# Substitutions in a minibinder against a ParE-like toxin

The site on this target, a type II toxin-antitoxin system ParE-like toxin domain-containing protein from Alicyclobacillaceae, posed a problem of mixed chemistry. Aromatic and aliphatic side chains lay beside lysines, a glutamate and polar amides, so a binder had to cover a greasy surface while accommodating groups that are costly to remove from water.

Target sequence: MNTYSVKFTKQAEKDFLRLDNVVKKHAAKAFMKLQADFNAGHTLSGSLGGVRSLEFSAPGGDYRAAYVVDGGDCLIFLVGSHENFYKEAERRYRSSVSLLKKRDRL

Starting binder, 67 residues: MPSESPTQEIILRIIARDLRRELRAARRSGRMSGDPAAYERRVARRYADFVDMPVGAFRREVRRLLQ

Structure prediction before any mutation:
Amino acid sequence: MNTYSVKFTKQAEKDFLRLDNVVKKHAAKAFMKLQADFNAGHTLSGSLGGVRSLEFSAPGGDYRAAYVVDGGDCLIFLVGSHENFYKEAERRYRSSVSLLKKRDRL
Amino acid sequence: MPSESPTQEIILRIIARDLRRELRAARRSGRMSGDPAAYERRVARRYADFVDMPVGAFRREVRRLLQ
């Protein structure tokens, strides 16, 4: 409704910390936008039903963050370039199902 | 109200914890030889740049967040 808590899995924290400095700046701005509006990202489909993707641009390319919305939280579990994003999101989502299992209760 | 949002604070906590980890590792490995204070300032400046903060303000926030 008003704001959401933006949270990160440990893997997503590492993803963020590994970004180039200039990309980190753009990512931080994107995460702020998500706090104001969980719909800033868009829903995914198929095996990633229930996952949302937040897209942002930075010098050098396009980047994405995968997240789930649970209660008042946006839990980011992947940050990276657009390349192989869906494949990596599937891998992490599948391997972390027990940690993310309440996401499909729509 | 604070000059930063709740999400900025979460981001600052992530960055602050990583800075502390890097400084502890640098201390253990001897990378801070010569002038440890200068080393810490140089690293802190790099981290402060990630969030567009003056290094002094950033260091104050790190101390606050990691108390």
């Amino acid at each position: 409704m008003n704001t959401y808590s933006v949270k990160f899995t440990k893997q997503a924290e590492k993803d963020f910390l590994r970004l180039d400095n200039v990309v980190k700046k753009h990512a931080a701005k994107a995460f702020m936008k998500l706090q104001a509006d969980f719909n800033a990202g868009h829903t995914l489909s198929g095996s990633l039903g229930g996952v949302r993707s937040l897209e942002f641009s930075a010098p050098g390319g396009d980047y994405r963050a995968a997240y789930v919305v649970d209660g008042g939280d946006c839990l980011i579990f992947l940050v990276g370039s657009h390349e192989n994003f869906y494949k990596e999101a599937e891998r992490r989502y599948r391997s972390s199902v027990s940690l993310l299992k309440k996401r499909d209760r729509l | 109200m604070p000059s930063e949002s709740p999400t900025q604070e979460i981001i600052l906590r992530i960055i602050a914890r990583d800075l502390r980890r890097e400084l502890r590792a640098a201390r253990r490995s001897g990378r801070m030889s010569g002038d440890p204070a200068a080393y810490e300032r140089r690293v802190a400046r790099r981290y402060a740049d990630f969030v567009d903060m003056p290094v002094g303000a950033f260091r104050r926030e790190v101390r606050r967040l990691l108390q």

All structures and outcomes here were predicted computationally, and none was tested by experiment. Each variant was compared with the parent sequence, meaning the best design up to that point.

## 1. I11G and I14V

In the binder's first helix, Ile11 lay against target Phe16, Ala28 and Phe31, and Ile14 against target Phe8, Glu13 and Leu17. Checked in silico, the pair looked like a wash, and the parent sequence stayed.

The binder adopted a different pose, with Gly11 grazing target Phe16 and Ala28, and Val14 meeting target Phe16 and Lys24. That rearrangement may have compensated for the lost bulk.

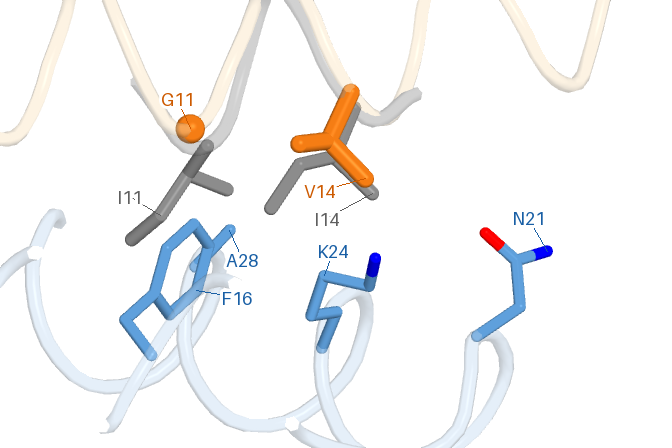
I11G and I14V near target Phe16, Lys24 and Ala28, with the old binder laid onto the new pose (old side chains gray, new ones orange, target residues blue). The close-ups each come from a single predicted structure, whose polar contacts are dashed; a bond that most other predictions lack is treated as absent in the text.

## 2. I11V, I14V and F50Q

The same two isoleucines were substituted along with Phe50, which rested on target Asn21 and Lys24 from the binder's second helix. The modelled interface was plausibly less stable, and the variant was set aside.

No reliable pose emerged. All three substitutions removed nonpolar surface, but their effects could not be separated.

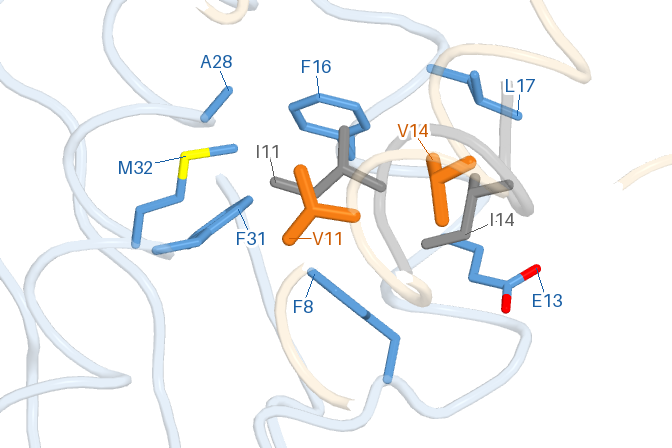
I11V and I14V among target Phe8, Phe16, Leu17 and Phe31.

## 3. R46P and D52T

Binder Arg46, in the second helix, brushed target Asn21, while loop residue Asp52 formed a salt bridge with target Lys25. Edited this way, the binder was predicted to bind more strongly, and it became the parent sequence.

Pro46 and Thr52 only skimmed those same partners. Binder Asp49 also lost its bridge to target Lys25, and binder Ile11 and Ile15 eased off target Phe31 and Phe16, respectively. The contacts did not explain the gain.

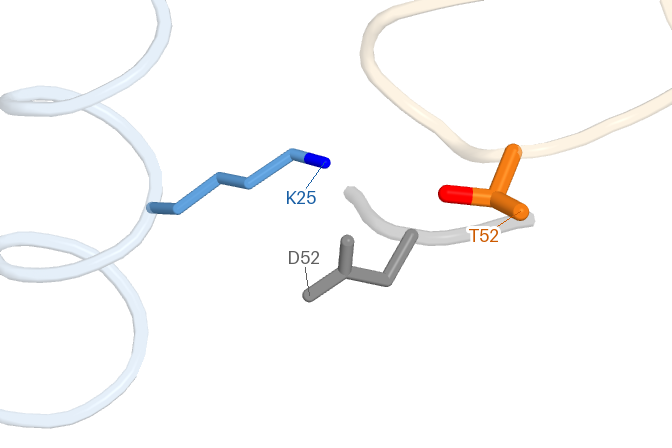
D52T beside target Lys25.

## 4. I15V and R17K

In the first helix, binder Ile15 lightly touched target Phe16 and Leu17, and binder Arg17 paired with target Glu13. The model's output was impaired binding, so neither substitution was kept.

Lys17 preserved the salt bridge, Val15 grazed only target Phe16, and binder Phe50 gained contact with that ring. The shorter valine may have filled its space less well, though it was not tested alone.

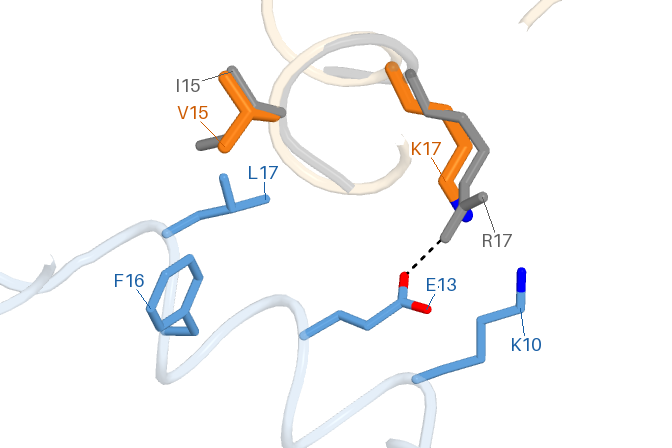
I15V and R17K near target Glu13, Phe16 and Leu17.

## 5. S5I, I14R and F50N

Binder Ser5, early in the first helix, skirted target Met32 and Gln35. Binder Ile14 covered target Phe8, Glu13 and Leu17, and binder Phe50 lay on target Asn21, Lys24 and Lys25. Predicted binding dropped sharply, and the parent sequence stood.

The variant could not be placed with confidence. Putting arginine's charge among nonpolar residues was one possible cause, even with a target glutamate nearby.

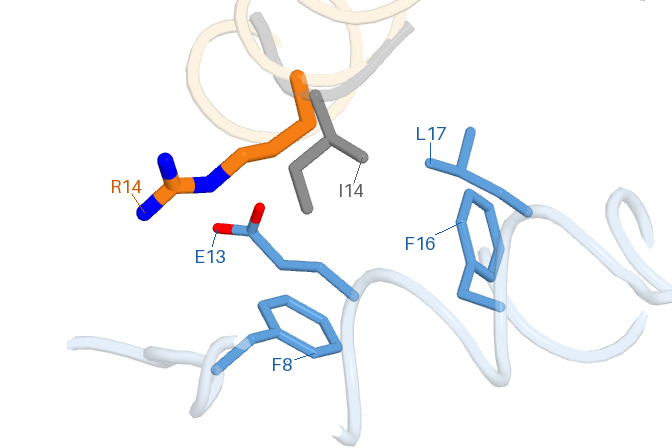
I14R near target Phe8, Glu13 and Leu17, with the variant laid onto the earlier design's pose.

## 6. F50Q

Glutamine replaced the binder ring that spanned target Asn21, Lys24 and Lys25. Checked in silico, this looked like a downgrade and was not retained.

Gln50 packed against and hydrogen-bonded to target Asn21 and Lys24, while binder Ile11 and Ile15 regained their packing on target Phe31 and Phe16. The new hydrogen bonds perhaps failed to repay the cost of stripping water from the amide.

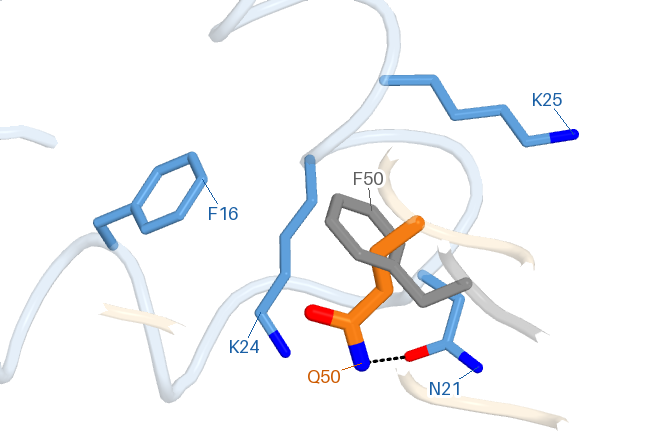
F50Q beside target Asn21, Lys24 and Lys25.

## 7. T7I, I10Y and F50L

In the first helix, binder Thr7 touched target Phe31 and Met32 and hydrogen-bonded to target Gln35, while binder Ile10 leaned on target Phe8. Binder Phe50 still spanned target Asn21, Lys24 and Lys25. The computed interface was plausibly far less stable, and the variant was dropped.

There was no dependable pose to inspect. Loss of the threonine hydroxyl or crowding by tyrosine could have contributed, so leucine could not be judged separately.

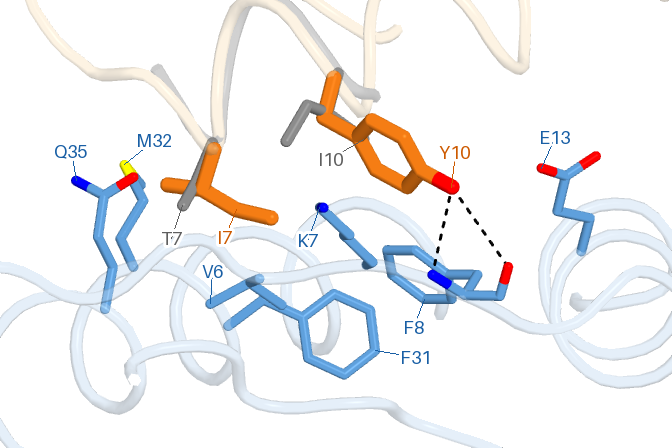
T7I and I10Y near target Phe8, Phe31, Met32 and Gln35.

## 8. F50V

Valine took the place of binder Phe50 against target Asn21, Lys24 and Lys25. With this substitution the binder was expected to bind far more strongly, and it became the parent sequence.

Val50 kept contact with target Asn21 and Lys24. Binder Ile11 regained target Phe31, and binder Ile14 and Ile15 both settled onto target Phe16. A compact nonpolar side chain probably let the first helix seat better. Glutamine had restored two of these contacts, but it was polar and had not brought Ile14 onto the ring.

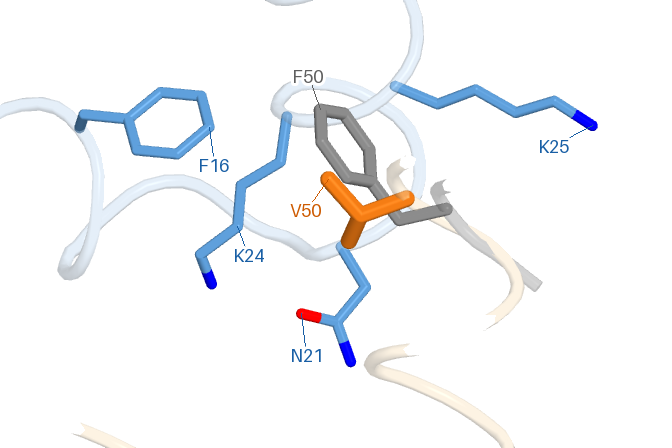
F50V near target Phe16, Asn21 and Lys24, with the old binder laid onto the new pose.

## 9. T52D

Binder Thr52, in marginal contact with target Lys25, reverted to aspartate. The model's output was essentially unaltered binding, and threonine stayed.

The salt bridge to target Lys25 returned, but water competing for both charges may have left it worth little. This hinted that R46P had driven the gain in variant 3, although the background now differed.

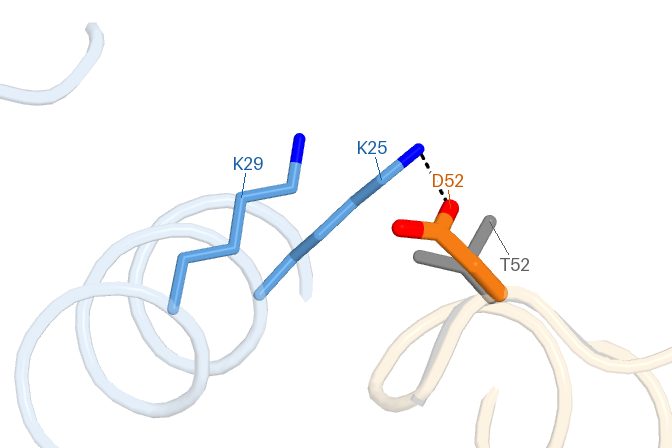
T52D near target Lys25 and Lys29.

## 10. V50E

Glutamate replaced binder Val50, which sat against target Asn21 and Lys24. Predicted binding fell steeply, and valine was retained.

No trustworthy pose was found. Despite the neighbouring target lysines, this spot probably offered their hydrocarbon stems more than their charged tips.

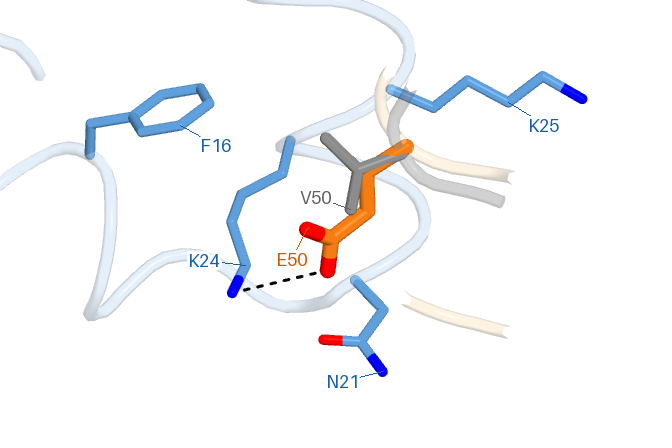
V50E beside target Asn21, Lys24 and Lys25.

## 11. P6K

Binder Pro6 rested on target Gln35 near the start of the first helix. In silico, P6K looked like a wash and was not carried forward.

Lys6 made only glancing contact with target Ser5 and Gln35, suggesting that the proline's packing had contributed little.

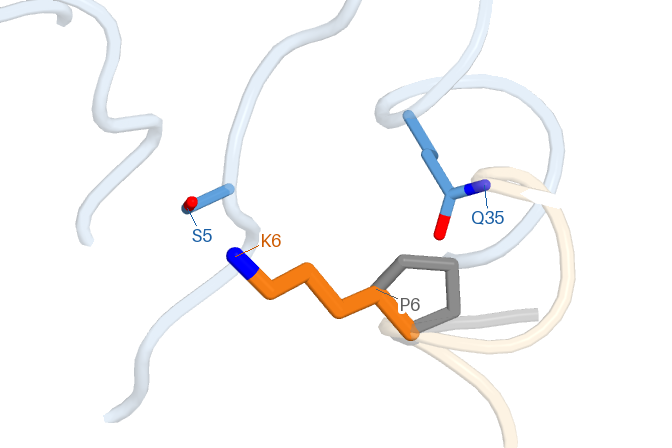
P6K near target Ser5 and Gln35.

## 12. S5H

Binder Ser5 scarcely reached target Met32 and Gln35. After S5H the modelled interface was plausibly as stable as before, and the parent sequence was unchanged.

His5 just brushed target Gln35. This peripheral position apparently had room for a ring but offered it little to hold.

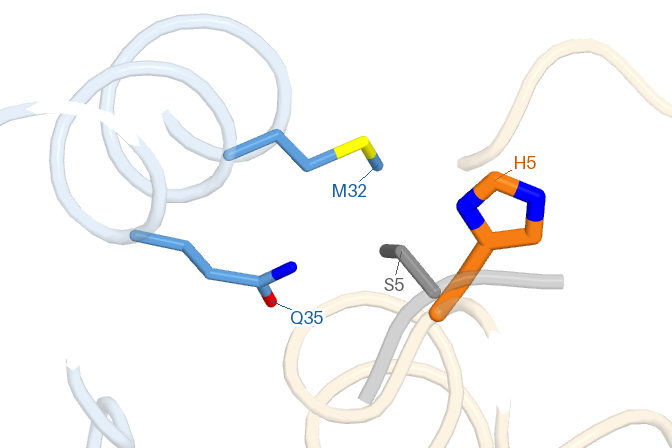
S5H near target Met32 and Gln35.

## 13. I11F

Binder Ile11 nestled among target Phe16, Ala28 and Phe31. With phenylalanine there, the binder was predicted to bind far less strongly, and isoleucine stayed.

The pose was uncertain. A rigid ring was probably too large for the space, however well its chemistry matched.

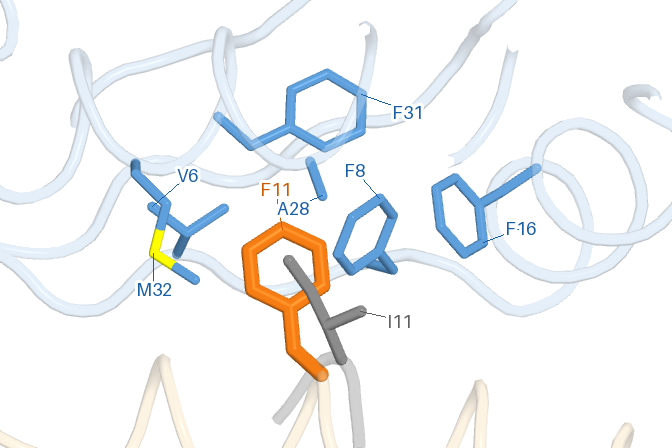
I11F among target Phe16, Ala28 and Phe31.

## 14. I14A

Binder Ile14 reached across target Phe8, Glu13, Phe16 and Leu17. The model's output for I14A was severely impaired binding, and the variant was discarded.

No convincing pose remained. A methyl group presumably could not span this patch. Valine had been tolerated here only in variant 1, alongside I11G and in another pose.

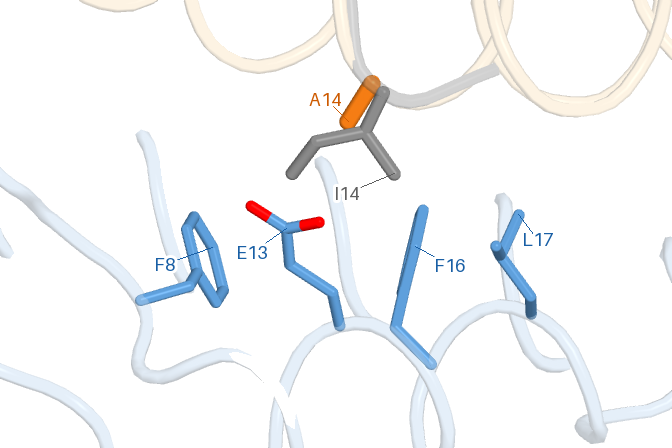
I14A near target Phe8, Glu13, Phe16 and Leu17, with the variant laid onto the earlier design's pose.

## 15. V50D

Aspartate replaced binder Val50 against target Asn21 and Lys24. Computed binding dropped heavily, leaving the parent sequence in place.

As with glutamate, the binder could not be positioned reliably. The similar result for acids of two lengths pointed to the charge as the problem, possibly compounded by aspartate's poor fit in helices.

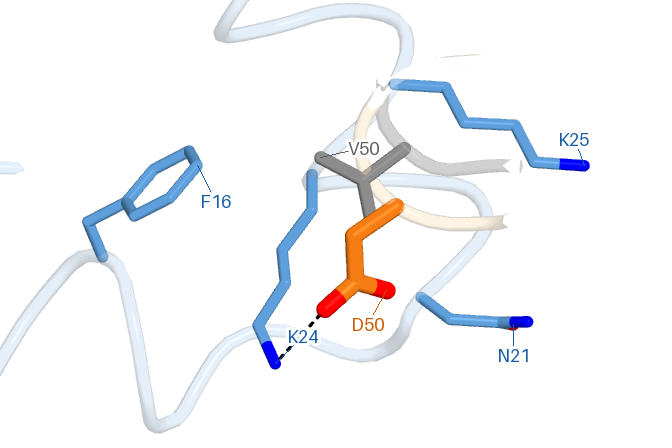
V50D beside target Asn21, Lys24 and Lys25.

## 16. I10M, D18F and D49Q

In the first helix, binder Ile10 contacted target Phe8 and binder Asp18 contacted target Leu17. In the second, Asp49 grazed target Lys25. Checked in silico, the set looked like a major downgrade and was rejected.

Without a credible pose, the cause stayed unresolved. A more flexible methionine or a bulky new ring might have disturbed the first helix's fit.

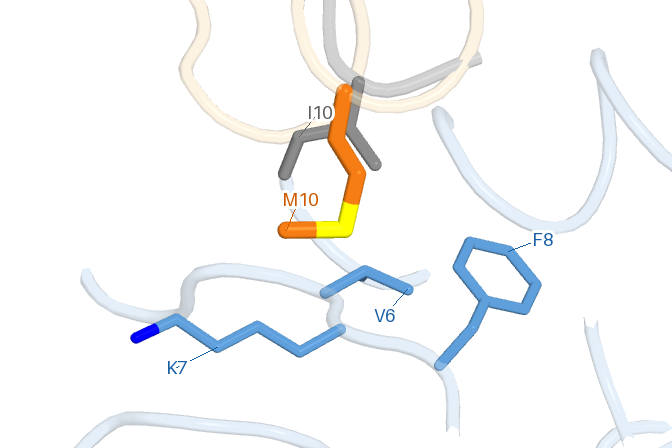
I10M near target Val6, Lys7 and Phe8.

## 17. I15L, V50I and T52D

Binder Ile15 lay on target Phe16, binder Val50 met target Asn21 and Lys24, and binder Thr52 skimmed target Lys25. The predicted interface was plausibly more stable, and this variant became the parent sequence.

Leu15 and Ile50 kept the same partners, and Asp52 restored the salt bridge. Because T52D alone had been neutral, a closer fit by one or both aliphatic residues seemed the likelier explanation.

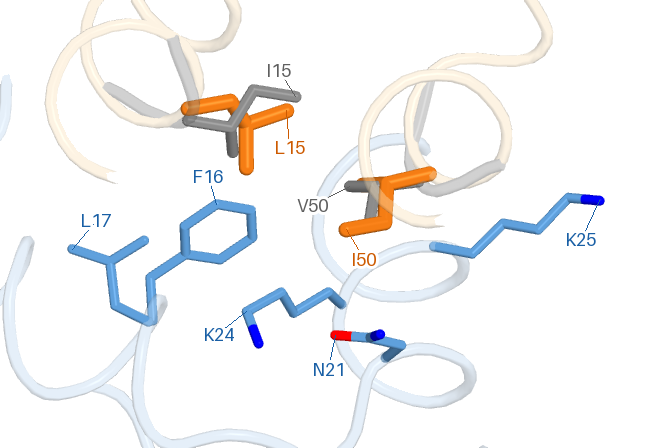
I15L and V50I near target Phe16, Asn21 and Lys24.

## 18. S3N, I10S and I50A

Binder Ser3, in the first helix, had no lasting target contact. Binder Ile10 covered target Phe8, and binder Ile50 met target Asn21 and Lys24. So edited, the binder was expected to bind much less strongly, and the variant was not kept.

Asn3 likewise found no steady partner, Ser10 still touched target Phe8, and Ala50 retained only target Lys24. Binder Thr7 gained a hydrogen bond to the backbone of target Val6, the backbone of binder Pro46 gained one to target Asn21, and binder Ile11 reached target Phe8. These additions apparently could not replace the nonpolar bulk of two isoleucines.

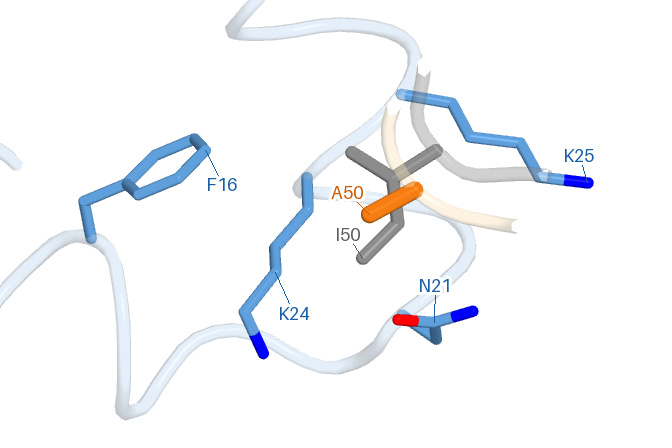
I50A near target Asn21 and Lys24.

## What the predictions favored

Variant 17 was the best design, with predicted binding far better than that of the start, from which it differed by I15L, R46P and F50I.

Final sequence: MPSESPTQEIILRILARDLRRELRAARRSGRMSGDPAAYERRVARPYADIVDMPVGAFRREVRRLLQ

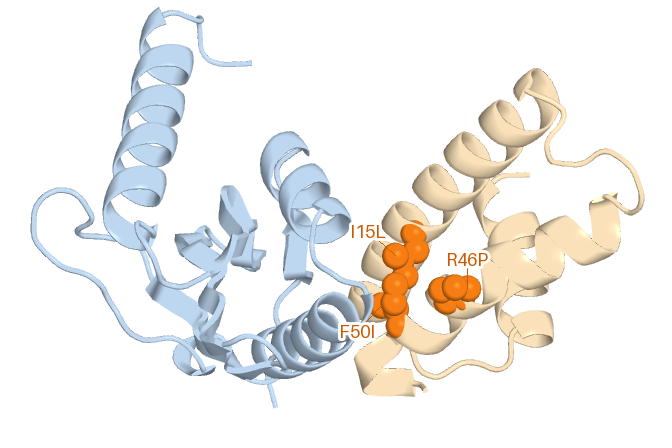
The final complex, with the target pale blue, the binder pale orange and side chains that differ from the start as orange spheres.

The predictions favored an aliphatic face on the binder's first helix, with Ile10, Ile11, Ile14 and Leu15 covering target Phe8, Phe16, Leu17, Ala28 and Phe31. Binder Thr7 hydrogen-bonded to target Gln35 at one end, and binder Asp18 lay on target Leu17 at the other. Positions 7, 10, 15 and 18 were changed only in combination, so their preferences were less certain.

At binder position 50, the predictions favored a compact, branched, nonpolar residue against target Asn21 and Lys24: valine or, in combination, isoleucine. Support for binder Pro46 was indirect. Binder Asp49 and Asp52 both paired with target Lys25, though restoring the latter bridge alone made little difference, as did the substitutions at binder positions 5 and 6.

The clearest things to avoid in the binder, according to the predictions, were an aromatic ring at position 11, truncation to alanine at 14, and an acid or amide at 50, where phenylalanine also fared much worse than valine.